Q: The target is the microcin J25-processing protein McjB C-terminal domain-containing protein from Actinomycetes: MSSPETLFAADRPPLSLRLAARLAVAVALPVAHLPPRRIRLLLSMVRRGAAPATYRQAQAARSAVITVSLTCAGKGCLPRSIATALLCRLHGRWPTWRTGVRTGPFGAHAWVEAEGRAVDEGEQVLAFRPLITVEPRRP

The starting nanobody, numbered sequentially along its chain, is: EVQLVESGGGLVQPGGSLTLSCAASGFTISDANMAWYRQAPGKKRELVAFIYLDGRTEYMDSVKGRFTISRDNAKNSVYLQMNSLRAEDTAVYYCAALSLTTMESSWGQGTLVTVSS

Here is the predicted structure of the unmutated complex.
């Protein structure tokens, strides 16, 4: 049974999630400047012990990151994806983190997946072949 | 400054061979995915060969078995060995690099390959 307020509910992330997202972005921005091997290594270490994120968890994290950071809302797909994964990690969860390439037009992208689906990416993400993946695992 | 400089293009007869070279400066090719693209007059630029960070390669169907992409990280260079050349291989060949951290591509100015009798 839904209340009348369900249709009016705000989509804005709560203050505590926005603050955690700011911390995640503050870490993600410098990490995004590392070589790809270093990024993969660091995220693999941070991921250890985390349970897989649900789609909703990863989506909420991604939305919070976009809300608090103009870079991550815009063209900063790499720091956005890293911050999203780090924010999920702060809550004991890990989405599948990926970077990949497409050949026509030549380009690269970074994103997260949960429950086998890319989170809030348009269908254009399907053109990217994943090259680097950090997925949830038990040690 | 990032630069990619192609060399090795020229005129060759059908059935001949040619080796293209691409010297990279301003970045380390081991941190990038590298590719060769080509563009014939009046056609769209198309992928010819791709070499991933880990050394895996992919080729367009029409060049499989005839072309080989390779890299030498110590010389910061990428190569395209082209064998059994055909008239339809005539194009300007471009070396390209794709960074997984900046999400940006870099391109050379191209080298012309002409396959003609």
């Amino acid at each position: 049974m839904s209340s009348p307020e369900t249709l009016f509910a705000a989509d804005r992330p709560p203050l505590s999630l926005r603050l955690a997202a700011r911390l995640a972005v503050a870490v993600a921005l410098p990490v995004a400047h590392l070589p790809p091997r270093r990024i993969r290594l660091l995220l693999s270490m941070v991921r250890r012990g985390a349970a897989p994120a649900t789609y909703r968890q990863a989506q909420a994290a991604r939305s919070a990151v976009i809300t608090v950071s103009l870079t991550c809302a815009g063209k900063g797909c790499l720091p956005r994806s890293i911050a999203t994964a780090l924010l999920c990690r702060l809550h004991g969860r890990w989405p599948t983190w990926r970077t990949g390439v497409r050949t026509g037009p030549f380009g690269a992208h970074a994103w997260v997946e949960a429950e086998g689906r890319a989170v809030d990416e348009g269908e254009q993400v399907l053109a990217f072949r994943p090259l680097i993946t950090v997925e949830p695992r038990r040690p | 400054e990032v630069q990619l400089v192609e060399s090795g293009g020229g005129l060759v007869q059908p059935g001949g061979s040619l080796t293209l070279s691409c010297a990279a400066s301003g970045f380390t090719i081991s941190d990038a995915n590298m590719a060769w693209y080509r563009q014939a007059p009046g056609k769209k630029r198309e992928l010819v060969a791709f070499i991933y960070l880990d050394g895996r390669t992919e080729y367009m169907d029409s060049v499989k078995g005839r072309f080989t992409i390779s890299r030498d990280n110590a010389k910061n260079s990428v190569y395209l060995q082209m064998n059994s050349l055909r008239a339809e291989d005539t194009a300007v060949y471009y070396c390209a690099a794709l960074s997984l951290t900046t999400m940006e591509s870099s391109w050379g100015q191209g080298t012309l390959v002409t396959v003609s009798s």

A: All structures and binding outcomes here are computed predictions, not measurements.

Q: What does the replacement T102S do in the binder's CDR3?

A: It is predicted to be tolerated. Neither threonine nor the smaller serine keeps a stable contact with the target, so the missing methyl group probably matters little. The starting design remains the reference, the best design so far.

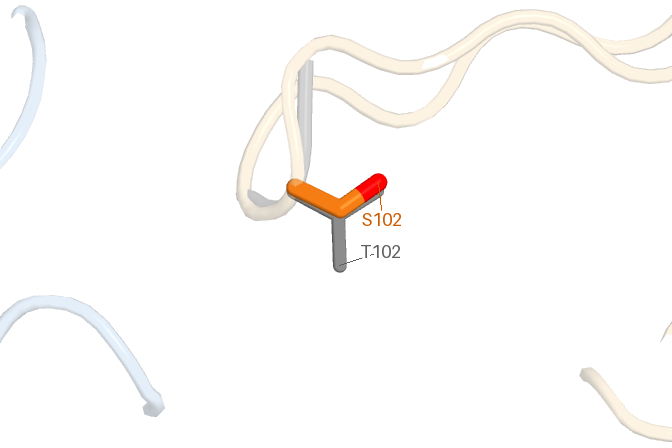
T102S is shown with the old side chain gray and the new one orange; target residues, blue in close-ups, are too distant to appear. These views use one predicted model apiece and draw its polar contacts as dashes; the description keeps to bonds found in a majority of the models.

Q: What about Y52I in CDR2 together with M103Q in CDR3?

A: This mutant scores far below the reference and cannot be placed reliably on the target. In the reference, binder Tyr52 hydrogen-bonds to target Arg129 and lies against it and Leu131, while binder Met103 nestles among target Cys77, Leu78, Ala108 and His109. Isoleucine cannot make that hydrogen bond, and glutamine brings a polar amide to a largely nonpolar patch. Either could be responsible.

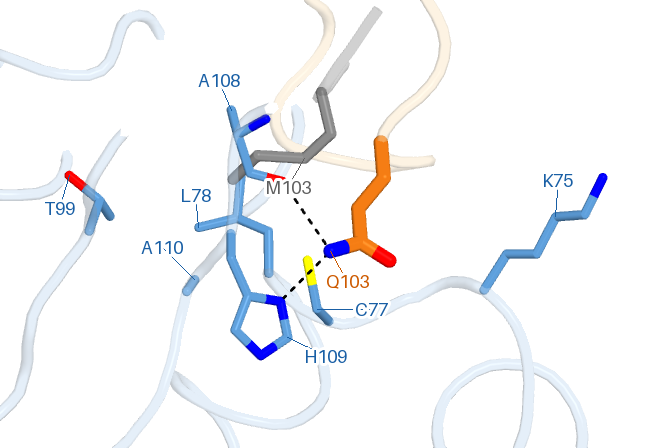
M103Q is shown among target Lys75, Cys77, Leu78, Thr99, Ala108, His109 and Ala110.

Q: And Y52W alone?

A: The predicted effect is strongly negative, again with no dependable binding pose. Tryptophan is aromatic but bulkier, and it lacks tyrosine's hydroxyl. The site beside target Arg129 and Leu131 seems to need tyrosine's shape, its hydrogen bond, or both.

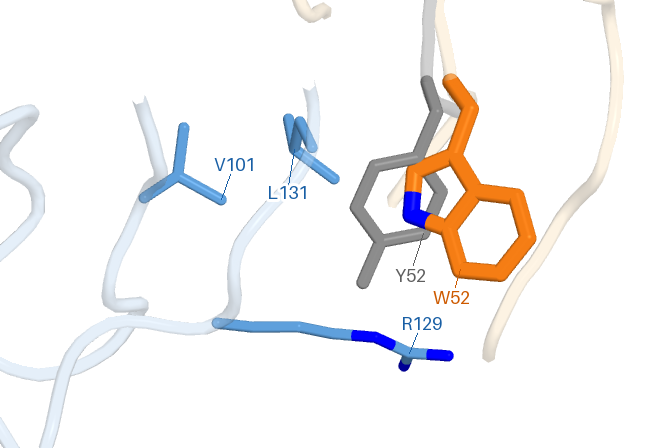
Y52W is laid onto the earlier design's pose, beside target Val101, Arg129 and Leu131.

Q: How do S30R and N33L fare together in CDR1?

A: They come out far ahead in the prediction, and this mutant becomes the reference. Binder Asn33 only grazes target Val101 and Leu131, whereas Leu33 settles against both. Binder Ser30 brushes target Arg37, and Arg30 has no lasting partner. Elsewhere, binder Leu100 gains contact with target Leu131, while binder Asp31 loses its salt bridge to target Arg37, and binder Phe50 and Thr101 part from target Thr103 and Pro36, respectively. Covering a hydrophobic patch with leucine is a plausible explanation, though the pair must share the credit.

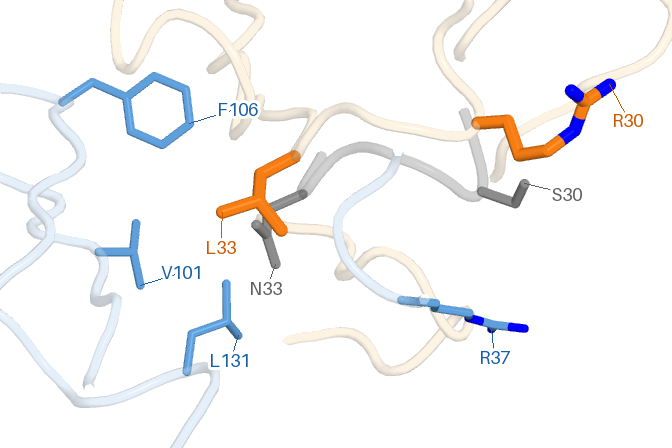
N33L and S30R appear with target Arg37, Val101, Phe106 and Leu131.

Q: What happens with L100T in CDR3?

A: It scores below the reference. Binder Leu100 spans target Pro36 and Leu131, but threonine reaches only Pro36, and binder Leu98 also loses touch with target Val101. A shorter, more polar side chain probably covers this nonpolar surface less well.

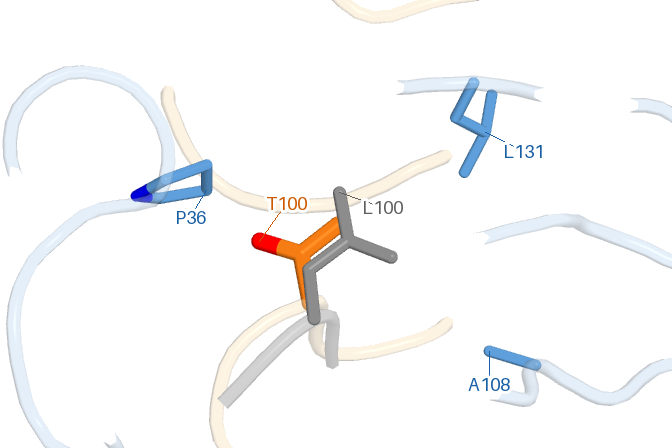
L100T is drawn with target Pro36, Ala108 and Leu131.

Q: And E58D in CDR2?

A: The mutant scores level with the reference and is not kept. Both glutamate and aspartate form a salt bridge with target Arg129, so this charge pair apparently accommodates a shorter side chain.

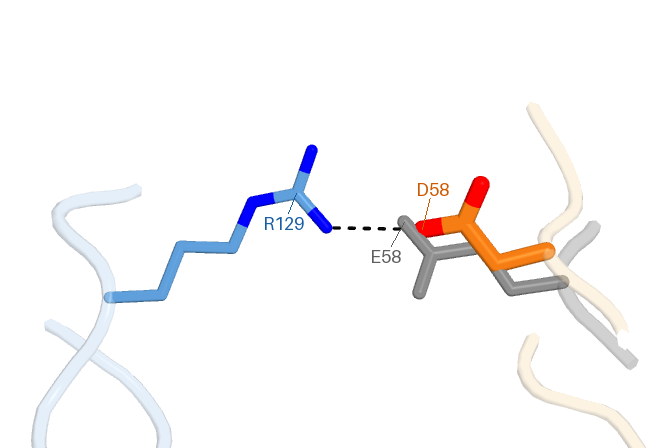
E58D is shown beside target Arg129.

Q: What does A35G do in CDR1?

A: It is predicted to be damaging. The methyl group of binder Ala35 rests against target Phe106, and glycine gives up that contact. Even this small piece of hydrophobic packing appears useful, although added backbone flexibility could also contribute.

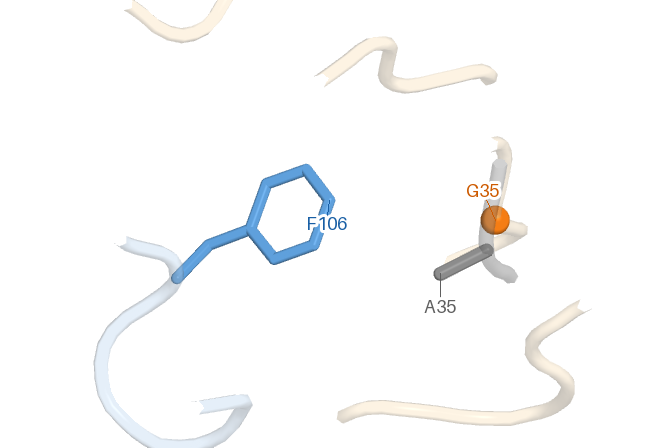
A35G appears next to target Phe106.

Q: How about A32Y in the same loop?

A: It scores above the reference and is carried forward. Neither alanine nor tyrosine holds a contact with the target, so direct contacts do not explain the gain. The effect may be indirect: binder Thr101 now meets target Pro36 and Leu78, while binder Leu98 loses contact with target Val101.

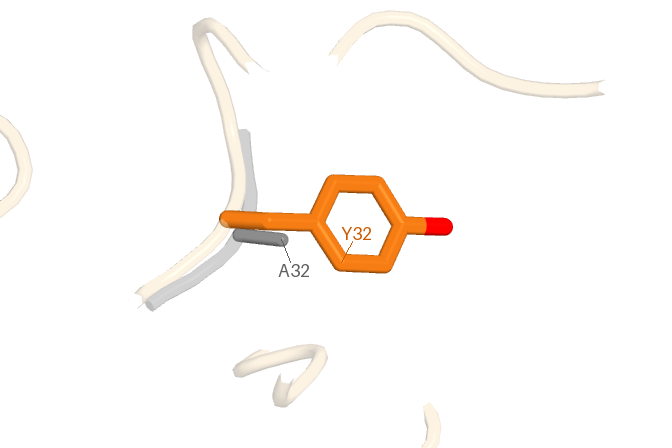
A32Y is shown with no target residue near enough to draw.

Q: What comes of combining L33M in CDR1 with L98M in CDR3?

A: The pair comes out far behind in the prediction. Binder Met33 keeps target Leu131 but loses Val101, while binder Met98 retains leucine's contacts with target Phe106, Gly107 and Ala108. Binder Ala35 also separates from target Phe106, and binder Arg30 approaches the similarly charged target Arg37. Flexible methionine may fit less snugly than branched leucine, but neither replacement can be blamed alone.

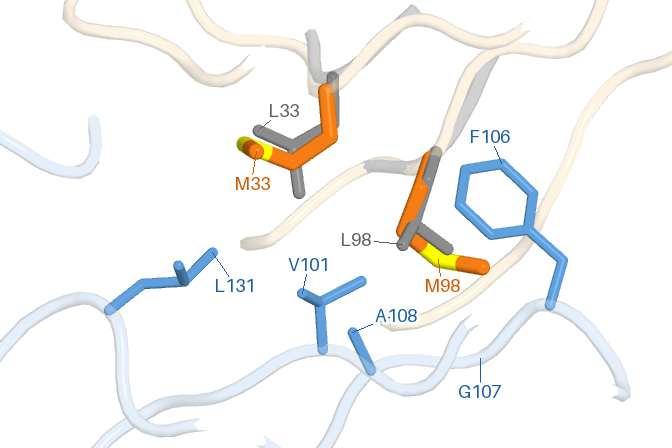
L98M and L33M are drawn with target Val101, Phe106, Gly107, Ala108 and Leu131.

Q: What about L100H?

A: It is predicted to be highly damaging. The mutant has no trustworthy pose, so its contacts are unknown. Histidine's flat, polar ring is presumably a poor substitute for leucine between target Pro36 and Leu131.

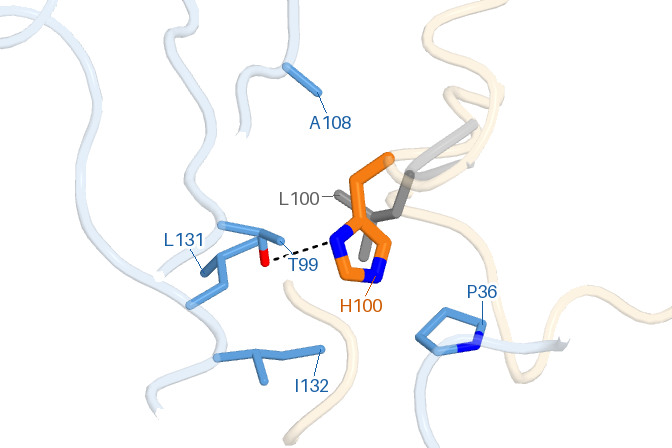
L100H is shown with target Pro36, Thr99, Ala108, Leu131 and Ile132.

Q: And F50I in CDR2?

A: The predicted effect is positive, making this the new reference. Binder Phe50 touches target Val101 and Phe106, whereas Ile50 touches only Phe106. Binder Leu100 also loses target Pro36, and binder Arg30 moves near the positive charge of target Arg37. These changes do not account for the gain, though a smaller hydrophobic side chain may sit more comfortably against the target's Phe106 ring.

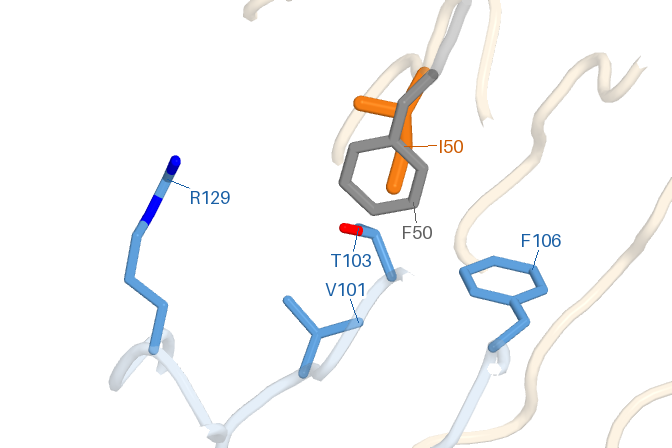
F50I appears with target Val101, Thr103, Phe106 and Arg129.

Q: How does L33Y fare?

A: It scores far below the reference. Tyrosine stays against target Leu131 but loses leucine's contact with Val101. Binder Asp31 and Thr101 also come away from target Pro36, and binder Leu100 from target Leu131. The ring is probably too large for this spot and disturbs the neighboring packing.

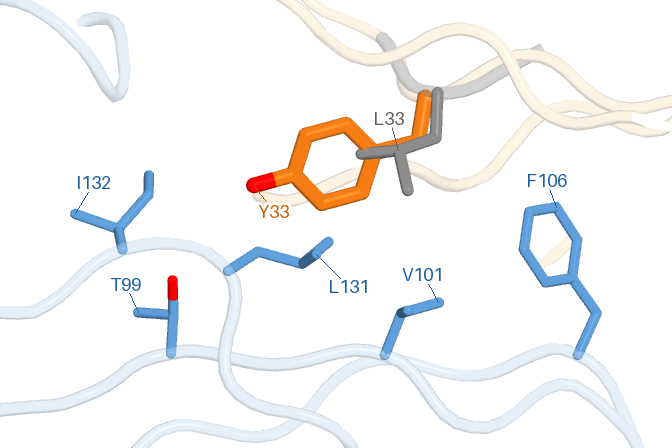
L33Y is drawn among target Thr99, Val101, Phe106, Leu131 and Ile132.

Q: What does T101L do in CDR3?

A: The predicted effect is neutral, so the reference stands. Threonine and leucine both lie against target Pro36 and Leu78, and binder Arg30 is no longer close to target Arg37. Extra hydrophobic bulk here seems to offer no net benefit.

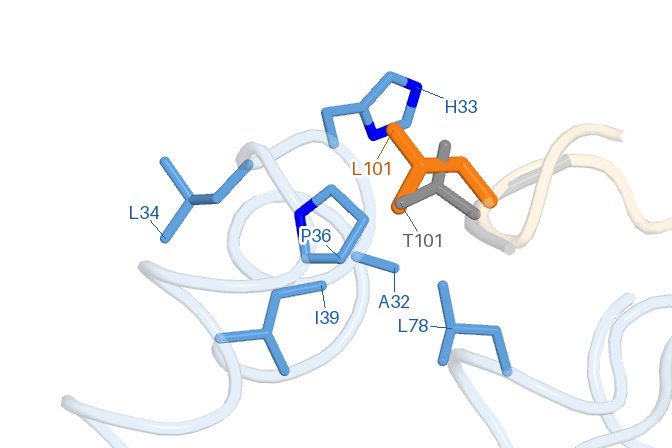
T101L is shown with target Ala32, His33, Leu34, Pro36, Ile39 and Leu78.

Q: What about L33N with the CDR3 replacement S99T?

A: This mutant falls far behind in the prediction, and the binder moves on the target. Binder Asn33 keeps target Leu131 but not Val101, and position 99 trades a faint contact with target Ala108 for one with Pro36. Binder Arg30 now leans on target Arg37, while binder Asp31 slides from target Pro36 to Pro35 and forms a backbone-to-backbone hydrogen bond with Arg37. Meanwhile, binder Ala35 loses target Phe106, and binder Tyr37 loses its hydrogen bond to the target's Thr103 backbone. The result fits a preference for leucine at 33, though S99T may contribute.

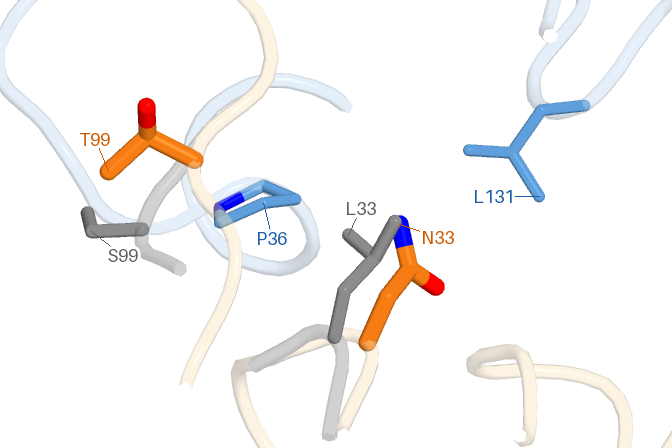
L33N and S99T appear with target Pro36 and Leu131, with the old binder laid onto the new pose.

Q: And R56G in CDR2?

A: It is predicted to be tolerated, leaving the reference unchanged. Binder Arg56 sits near target Arg129, while glycine makes no sustained contact. Removing a like charge brings no gain, which suggests that any repulsion is mild or that glycine has an offsetting cost.

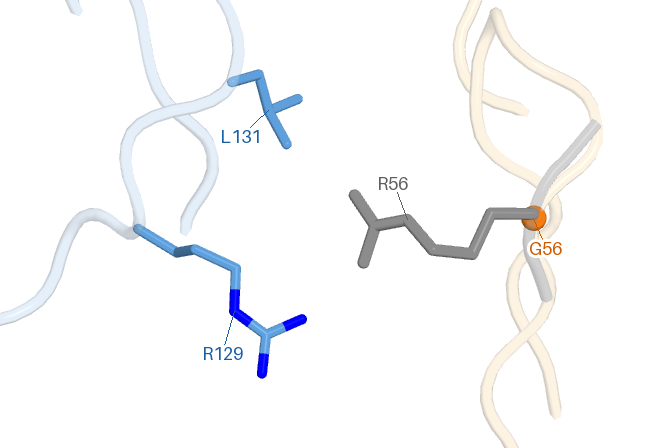
R56G is drawn beside target Arg129 and Leu131.

Q: What happens with L100K?

A: The predicted effect is strongly negative, and no reliable pose emerges. In the reference, binder Leu100 rests on target Leu131. Burying lysine's charge there would probably be costly, in keeping with the losses for polar threonine and histidine.

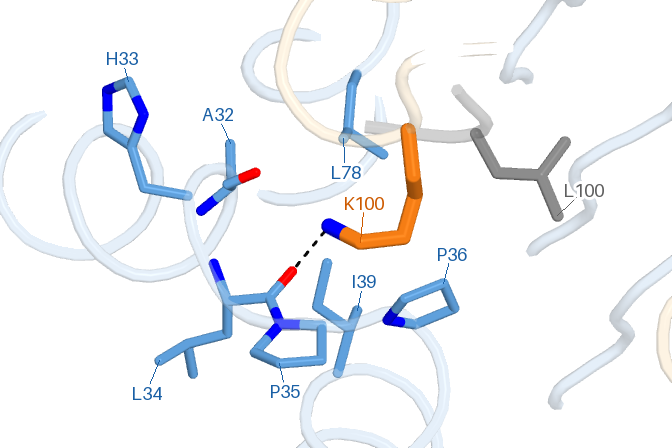
L100K is shown with target residues including Leu34, Pro35, Pro36, Ile39 and Leu78.

Q: How do L100I and T101L do together?

A: They score below the reference and are not kept. Binder Ile100 retains target Leu131 and adds Pro36 and Ala108, while binder Leu101 keeps target Leu78 but loses Pro36. Because T101L alone is tolerated, the likely cause is isoleucine's branching near the backbone, or crowding between the new neighbors. Touching more residues need not mean a better fit.

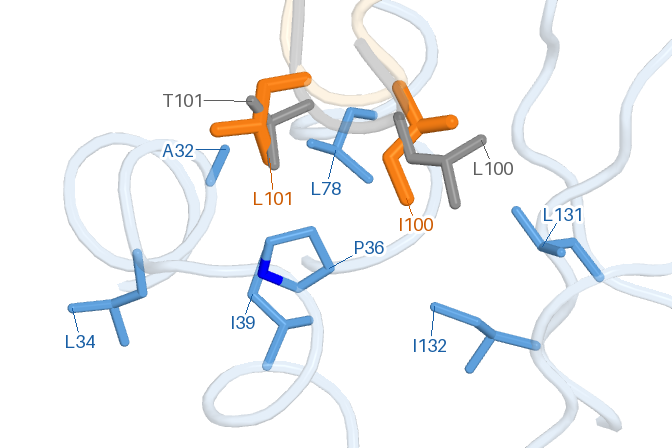
L100I and T101L appear with target residues including Pro36, Leu78, Leu131 and Ile132.

Q: Which design is best overall?

A: The one carrying S30R, A32Y, N33L and F50I. It scores far above the start, and its interface is predicted with confidence. Its sequence is: EVQLVESGGGLVQPGGSLTLSCAASGFTIRDYLMAWYRQAPGKKRELVAIIYLDGRTEYMDSVKGRFTISRDNAKNSVYLQMNSLRAEDTAVYYCAALSLTTMESSWGQGTLVTVSS

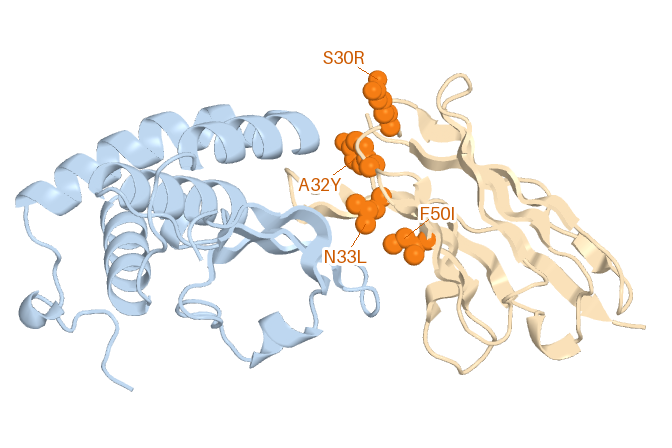
The whole final complex shows the target in pale blue and the binder in pale orange, with side chains that differ from the start as orange spheres.

Q: What does this target want from a binder?

A: The predictions favor closely fitted hydrophobic side chains around target Val101, Phe106 and Leu131. On the binder, that means leucine at 33 and 100, alanine over glycine at 35, and isoleucine over phenylalanine at 50. Binder Tyr37, Ala96, Leu98 and Trp107 also surround target Phe106, and binder Met103 covers the patch at target Cys77 and Leu78, though no mutant isolates these residues.

At target Arg129, the predictions favor binder Tyr52 and accept either acidic residue at 58. They also prefer tyrosine at binder position 32, despite its lack of direct contact, and leave some freedom at 56, 101 and 102. They argue against polar or charged side chains at 100, and against added bulk in the form of tyrosine at 33 or tryptophan at 52.